The target is a KOW domain-containing protein from Burkholderiaceae.

Target sequence: MASKSGDEVKVGDTLIVGFNGGIAQVKALRPYQGQLLELMGEGTQIASFHGTPAEMTLCAKSVFNVA

Starting minibinder, 89 residues: MSLLERYGVDLRRPQQVVRYRGVEIRIQRIRDADGNPWIAIVPRFPPELLIDPDDNGDVALQIPLSASESEFDADLALAEALIDRVADQ

Predicted starting complex, target first:
Amino acid sequence: MASKSGDEVKVGDTLIVGFNGGIAQVKALRPYQGQLLELMGEGTQIASFHGTPAEMTLCAKSVFNVA
Amino acid sequence: MSLLERYGVDLRRPQQVVRYRGVEIRIQRIRDADGNPWIAIVPRFPPELLIDPDDNGDVALQIPLSASESEFDADLALAEALIDRVADQ
């Protein structure tokens, strides 16, 4: 099982997004441009997913499980 | 002393909440597709502090349970720094 930093996640990657171990495939990515950018790191992205309305901010300084 | 010790965090609990400057940090176990345990660390900002439309989604920090103590501390420190930025604005 691979992991990626938040800035390395791509459209089509499958991430763990839910409390019950739910997985969702990244539908779209856009750059995070909010007040927390310098703390989370350049390249931080906001992900939307197929099959759910939830969005997740992919902090560039964090790793994410990618299936 | 690590931040895990300062907060009294037990990574075996399925869910727990700690507070920093009045803001909850939710810490919970999740599992990947292979069943391997991870930890999600989610600061829960009061909505009155989130004026930016990009802050409508969750900021989740994820880390495998197998990670080192210093890696866990780094994620907790980042959560504190995010709270500081929001609270100090």

Every structure and binding outcome here is a computational prediction, not a measurement.

## Design 1: Trp38Leu

As a result of Trp38Leu, predicted affinity decreases. Trp38, on the binder's third strand, lies against target Val63, Phe64 and Asn65, whereas leucine reaches only Asn65. The broad indole ring probably covers surface that a smaller hydrophobic side chain cannot. The starting sequence remains the reference, the best design so far and the one that receives the next mutations.

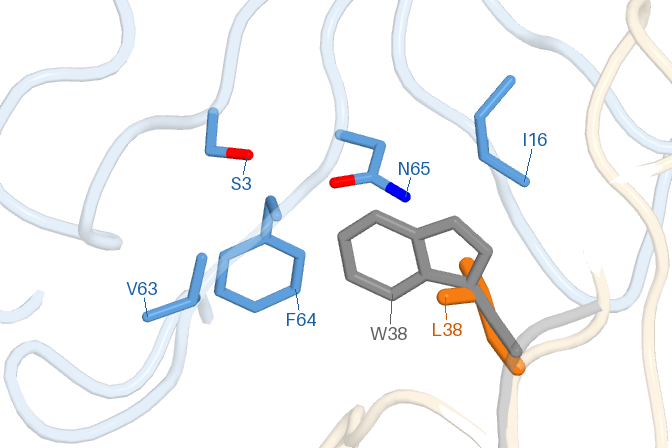
Trp38Leu, with the old side chain in gray, the new one in orange, and target Ile16, Val63, Phe64 and Asn65 in blue. In every panel, a dashed line is a polar contact in that particular model; a bond that most other predictions lack is treated as absent in the text.

## Design 2: Asp54Leu

Judged against the reference, the Asp54Leu variant's modelled hold is neither firmer nor looser. In a binder loop, Asp54 touches target Tyr32 and Ile46 and hydrogen-bonds to the backbone of target Gln33. Leucine gives these up and only grazes target Arg30, so they may be worth less than they appear. The reference keeps Asp54.

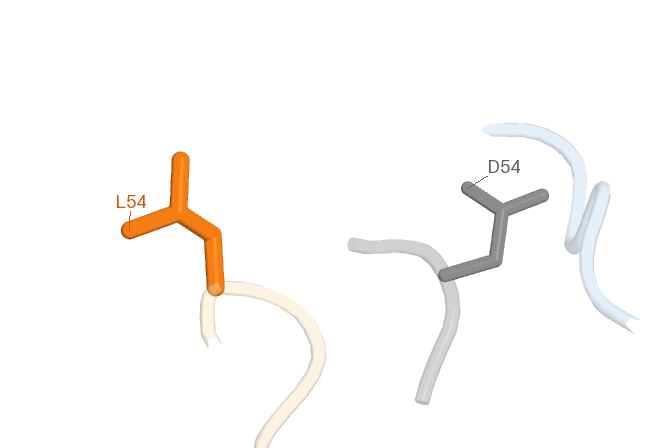
Asp54Leu, with the old binder laid onto the new pose and no target residue near enough to draw.

## Design 3: Leu78Ala

Leu78Ala seems to hurt predicted binding badly. Leu78, on the binder's second helix, rests against target Leu39, and with alanine the binder can no longer be placed reliably on the target. Since only this side chain is shortened, the leucine pair is likely a hydrophobic anchor. Leu78 stays.

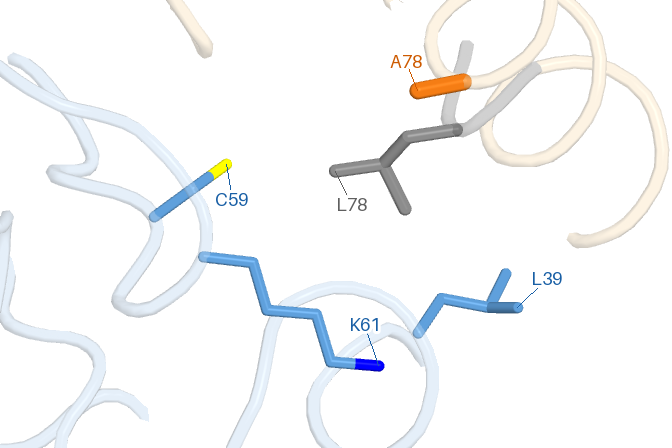
Leu78Ala beside target Leu39, Cys59 and Lys61.

## Design 4: Gln62Pro, Leu82Glu, Gln89Arg

With Gln62Pro, Leu82Glu and Gln89Arg, binding drops sharply, per the model, and no trustworthy complex emerges. In the reference, Gln62 on the binder's fourth strand hydrogen-bonds with target Ile16 and Ser62 and touches Phe64. The binder's helical Leu82 meets target Leu36, Leu39 and Met40, while its terminal Gln89 just brushes target Gln35. Proline could disrupt the strand, and glutamate would bring charge into a greasy patch, but their effects cannot be separated. None is kept.

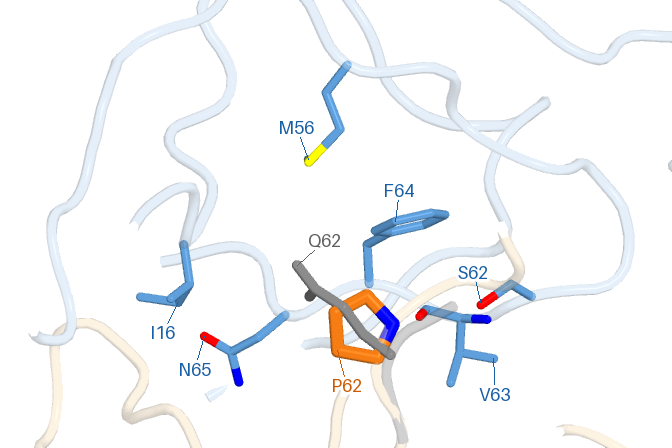
Gln62Pro, with the variant laid onto the earlier pose, near target Ile16, Ser62, Phe64 and Asn65.

## Design 5: Leu61Ser, Pro64Asp

After Leu61Ser and Pro64Asp, the modelled interface is plausibly less stable. On the binder's fourth strand, Leu61 contacts target Cys59 and Pro64 skims target Val63. Neither polar replacement keeps a lasting contact. Lost hydrophobic packing is a reasonable explanation, though either mutation could be responsible, and both are dropped.

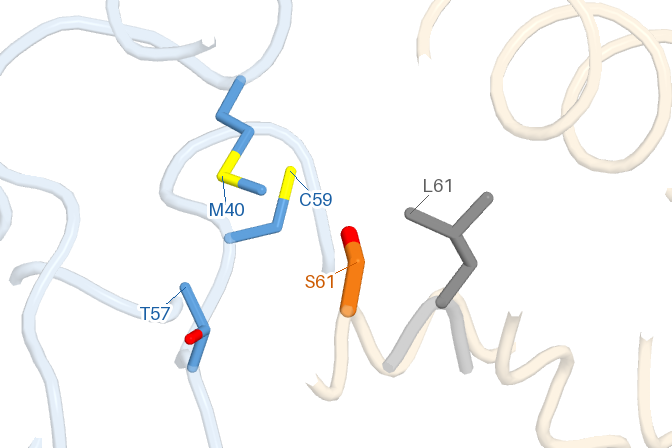
Leu61Ser, with the old binder laid onto the new pose, near target Met40, Thr57 and Cys59.

## Design 6: Asp58Leu

The Asp58Leu variant gives a predicted affinity gain. Asp58, on the binder's fourth strand, pairs backbone to backbone with target Thr57. Leucine keeps that bond, extends the pairing to target Glu55 and settles against target Phe19. An aromatic ring presumably suits a nonpolar neighbour better than a carboxylate, enough to outweigh contacts lost elsewhere. This design becomes the reference.

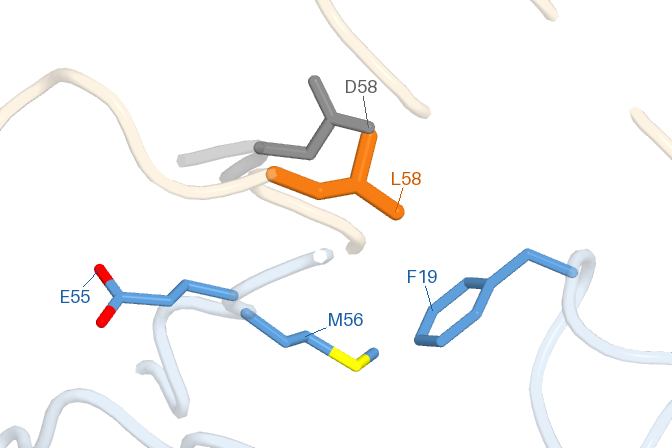
Asp58Leu with target Phe19, Glu55 and Met56.

## Design 7: Gln28Asp, Leu61Met

Computed affinity decreases as a result of Gln28Asp and Leu61Met. Position 28, on the binder's second strand, loses its faint contact with target Gly18, and binder Met61 lies against target Ser62 instead of Cys59. Leaving Cys59 may matter, but this pair does not isolate the cause. The reference is unchanged.

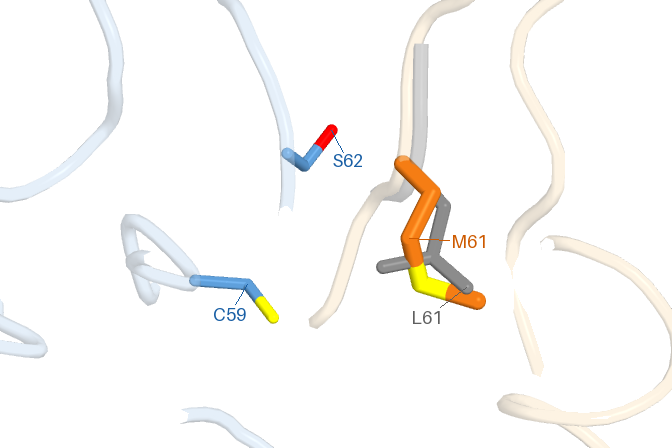
Leu61Met with target Cys59 and Ser62.

## Design 8: Asp55Phe, Leu58Pro

Compared with the reference, the variant carrying Asp55Phe and Leu58Pro has a far looser predicted hold. In the binder loop, Asp55 hydrogen-bonds to target Tyr32 and Gln35, whereas phenylalanine merely leans on Tyr32. Neighbouring binder Asp54 also loses its contacts. Binder Pro58 keeps the backbone bond to target Thr57 but loses Phe19 and the bond to Glu55, consistent with proline lacking an amide hydrogen. Either mutation could be costly, and neither is kept.

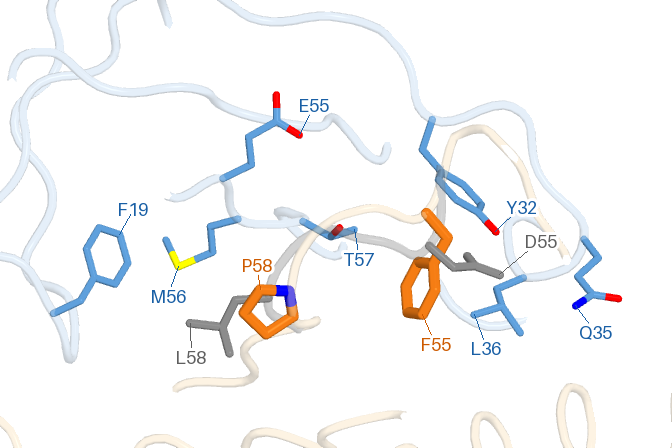
Leu58Pro and Asp55Phe with target Phe19, Tyr32, Gln35, Glu55 and Thr57.

## Design 9: Asp54Glu, Leu58Phe

Together, Asp54Glu and Leu58Phe seem not to matter for predicted binding. Binder Glu54 still reaches target Tyr32 and the Gln33 backbone, trading Ile46 for Gly34. Binder Phe58 reproduces leucine's backbone bonds and its contact with target Phe19, suggesting that either hydrophobic side chain serves. The reference stays as it is.

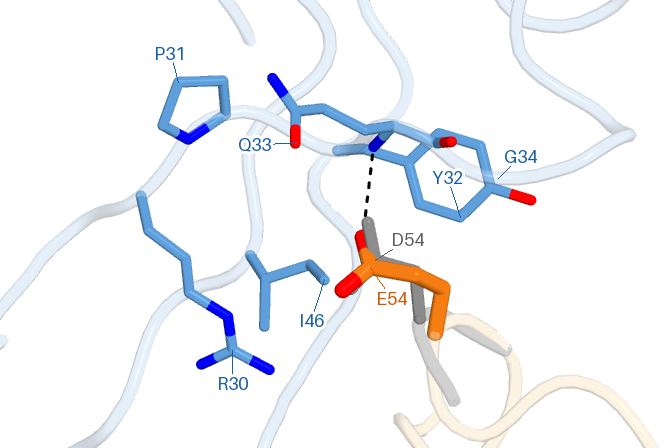
Asp54Glu with target Tyr32, Gln33, Gly34 and Ile46.

## Design 10: Val86Tyr

With Val86Tyr, modelled binding drops steeply. Val86, on the binder's second helix, touches target Leu36. Tyrosine keeps that contact and adds target Gln35, but binder Asp55 loses its hydrogen bond to Gln35, and binder Asp32 parts from target Asn65. The bulky ring may crowd its surroundings, so added contact need not mean a better fit. Val86 stays.

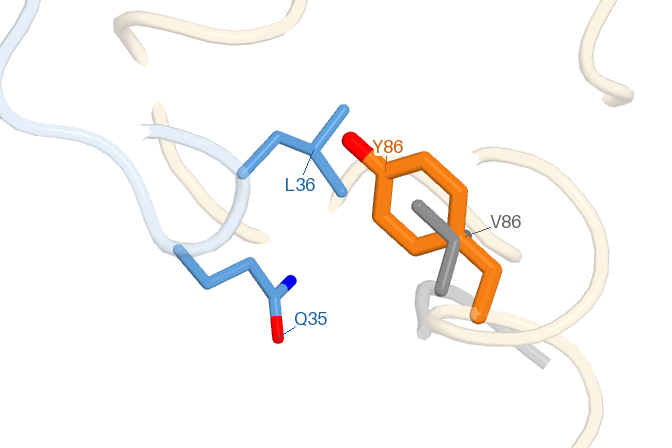
Val86Tyr beside target Gln35 and Leu36.

## Design 11: Val42Ile, Asn56Thr

The predicted interface after Val42Ile and Asn56Thr is plausibly more stable. Position 42, on the binder's third strand, has no persistent target contact before or after. In the binder loop, Thr56 hydrogen-bonds to target Arg30 and Glu55, where asparagine has no steady partner, and binder Asp52 gains packing against target Gly34 and Gln35. The contacts point toward threonine, but an indirect contribution from isoleucine is possible. Both enter the new reference.

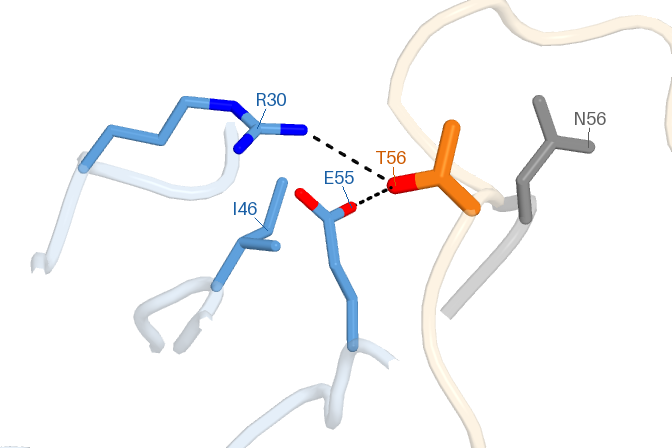
Asn56Thr with target Arg30, Ile46 and Glu55.

## Design 12: Ile30Pro, Asp55Pro, Gln89Ile

Combining Ile30Pro, Asp55Pro and Gln89Ile gives a large predicted affinity loss. Binder Pro55 loses aspartate's hydrogen bonds to target Tyr32 and Gln35. Binder Asp52 also lets go of Gln35, and binder position 89 trades its hydrogen bond to that residue for simple packing. Pro30 only skirts target Ile16 and Val17 and may distort the binder's second strand. Damage to the polar network is a likely contributor, and all three mutations are discarded.

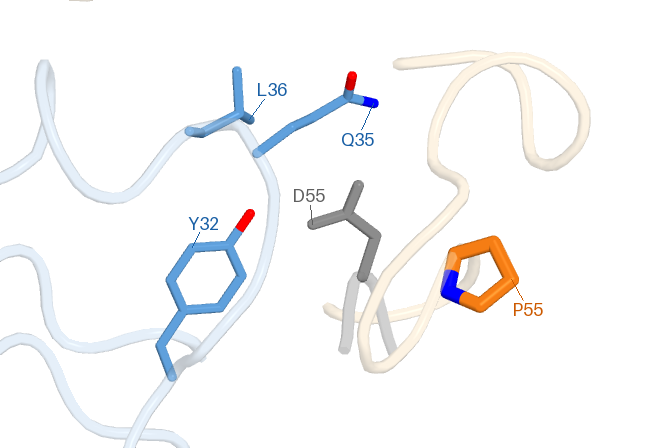
Asp55Pro with target Tyr32, Gln35 and Leu36.

## Design 13: Ile30Pro, Ala33Lys, Asp54Gln

As a result of Ile30Pro, Ala33Lys and Asp54Gln, expected affinity decreases greatly. Binder Gln54 retains aspartate's contacts apart from target Ile46, and binder position 33 moves from grazing target Ile16 to touching Ala67. Binder Thr56 loses its bonds to target Arg30 and Glu55. Binder Pro30 has no steady target contact, but a proline within a strand is again a suspect, though never tested alone. The reference stands.

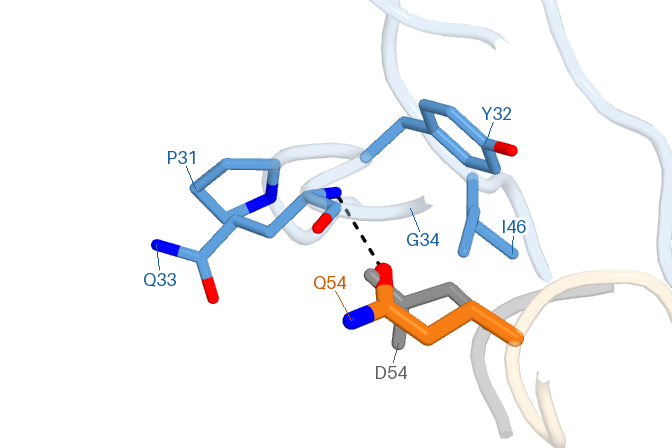
Asp54Gln with target Tyr32, Gln33, Gly34 and Ile46.

## Design 14: Asp52Glu, Gly57Glu, Leu78His

Against the reference, the computed hold with Asp52Glu, Gly57Glu and Leu78His is much looser, and the binder's placement becomes uncertain. In the reference, the binder loop sets Asp52 against target Gly34 and Gln35, and Gly57 lightly against the target stretch from Glu55 to Thr57. Glutamates may fit poorly there. Histidine also replaces the binder leucine facing target Leu39, echoing Leu78Ala, although the blame cannot be assigned. None carries forward.

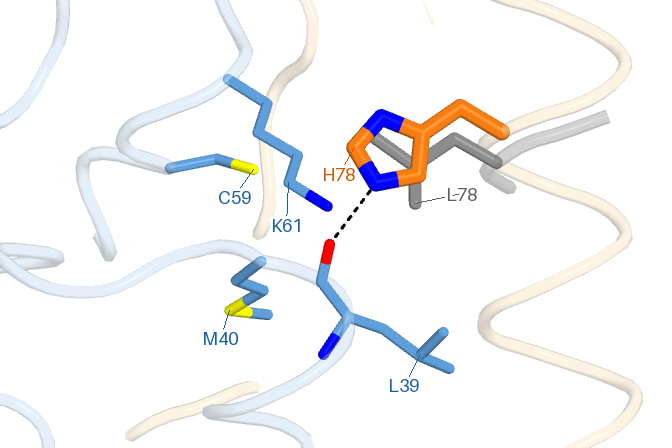
Leu78His with target Leu39, Met40, Cys59 and Lys61.

## Design 15: Gln28Asp, Ala60Gly, Leu65Ala

Gln28Asp, Ala60Gly and Leu65Ala together seem to help predicted binding. On the binder's fourth strand, Gly60 exchanges alanine's glancing contacts for a backbone hydrogen bond with target Thr57. Binder Asp28 sits more fully against target Gly18, while binder loop position 65 still has no steady contact.

Elsewhere, binder Ile30 meets target Ile16, and binder Ile42 meets target Gly18 and Met56, although hydrogen bonds to target Arg30 and Glu55 are lost. Removing alanine's methyl group may let the strands settle closer, but no mutation is tested alone. All three join the reference.

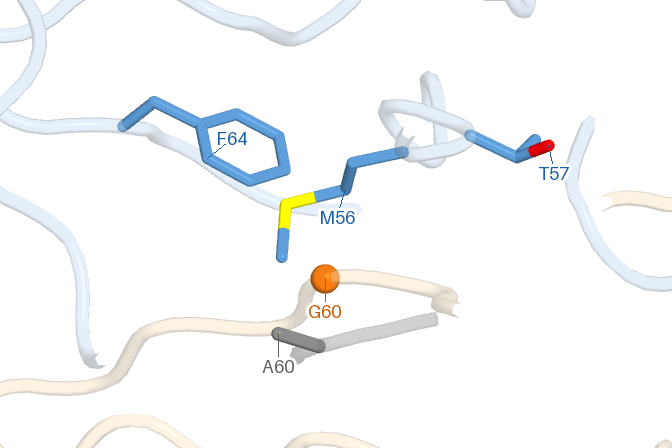
Ala60Gly with target Met56, Thr57 and Phe64.

## Design 16: Thr56Ser

With Thr56Ser, binding drops heavily, per the model. In the current reference, binder Thr56 nestles against target Ile46 and Glu55 and hydrogen-bonds to the backbone and side chain of target Thr57. Serine scarcely reaches Glu55, and binder contacts with target Ile16 and Gly18 also fall away. Both residues carry a hydroxyl, so threonine's methyl group probably supplies packing and helps orient it. Thr56 stays.

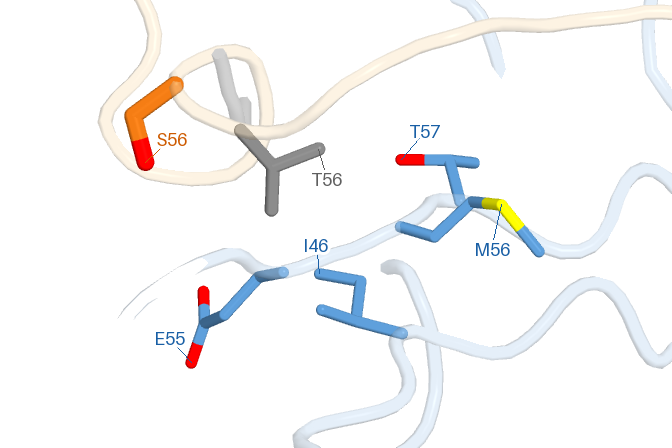
Thr56Ser with target Ile46, Glu55, Met56 and Thr57.

## Design 17: Pro43Val, Ile51Leu, Leu61Met

After Pro43Val, Ile51Leu and Leu61Met, the modelled interface is plausibly as stable as before. Binder positions 43, in the third strand, and 51, in a loop, make no lasting target contact either way. Binder Met61 keeps target Cys59 and adds Ser62, so methionine appears tolerable in this setting. Target Phe19 switches from binder Leu58 to Ile42. The mutations are not adopted.

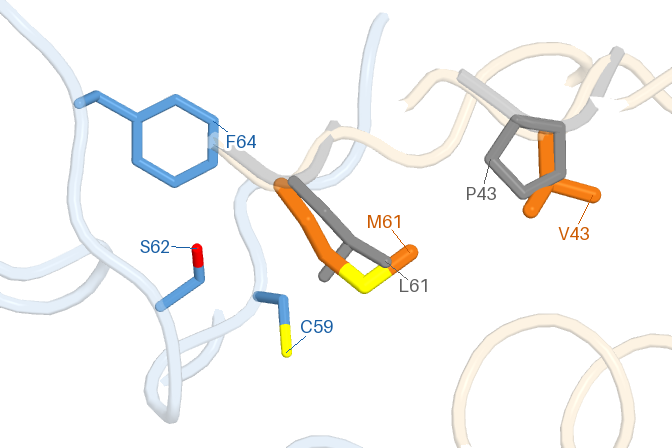
Leu61Met and Pro43Val with target Cys59, Ser62 and Phe64.

## What the predictions favor

The best overall is design 15, which carries Gln28Asp, Val42Ile, Asn56Thr, Asp58Leu, Ala60Gly and Leu65Ala. Its predicted binding is far better than the starting design's, and its interface is modelled with confidence.

Final sequence: MSLLERYGVDLRRPQQVVRYRGVEIRIDRIRDADGNPWIAIIPRFPPELLIDPDDTGLVGLQIPASASESEFDADLALAEALIDRVADQ

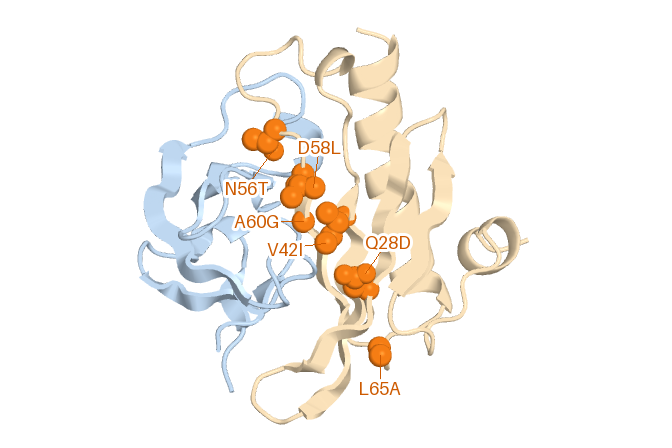
The whole final complex, with the target in pale blue, the binder in pale orange and side chains that differ from the start as orange spheres.

The predictions favor an aliphatic helix face over target Leu36, Leu39 and Met40, supplied by binder Leu78, Ala81, Leu82 and Val86. Size matters in both directions, with leucine strongly preferred to alanine at 78 and valine to tyrosine at 86.

They also favor a binder strand whose backbone pairs with target Thr57, with a hydrophobic residue at 58 for target Phe19. Glycine at binder position 60 and leucine or methionine at 61, facing target Cys59, have support only from combined mutations. On the third strand, binder Trp38 is preferred to leucine for covering target Val63 and Asn65.

In the binder loop, the favored arrangement has Asp52 and Asp55 hydrogen-bonding around target Gln35, and threonine rather than serine at 56. Binder position 54 is more forgiving despite its contacts.

The changes to avoid, on these predictions, are trimming the hydrophobic anchors, adding bulk at binder position 86 and stripping the hydrogen bonds to target Tyr32 and Gln35 together. New prolines in the binder's interface strands or loop, and polar residues at 78 or 82, also look risky, though each appears only alongside other mutations.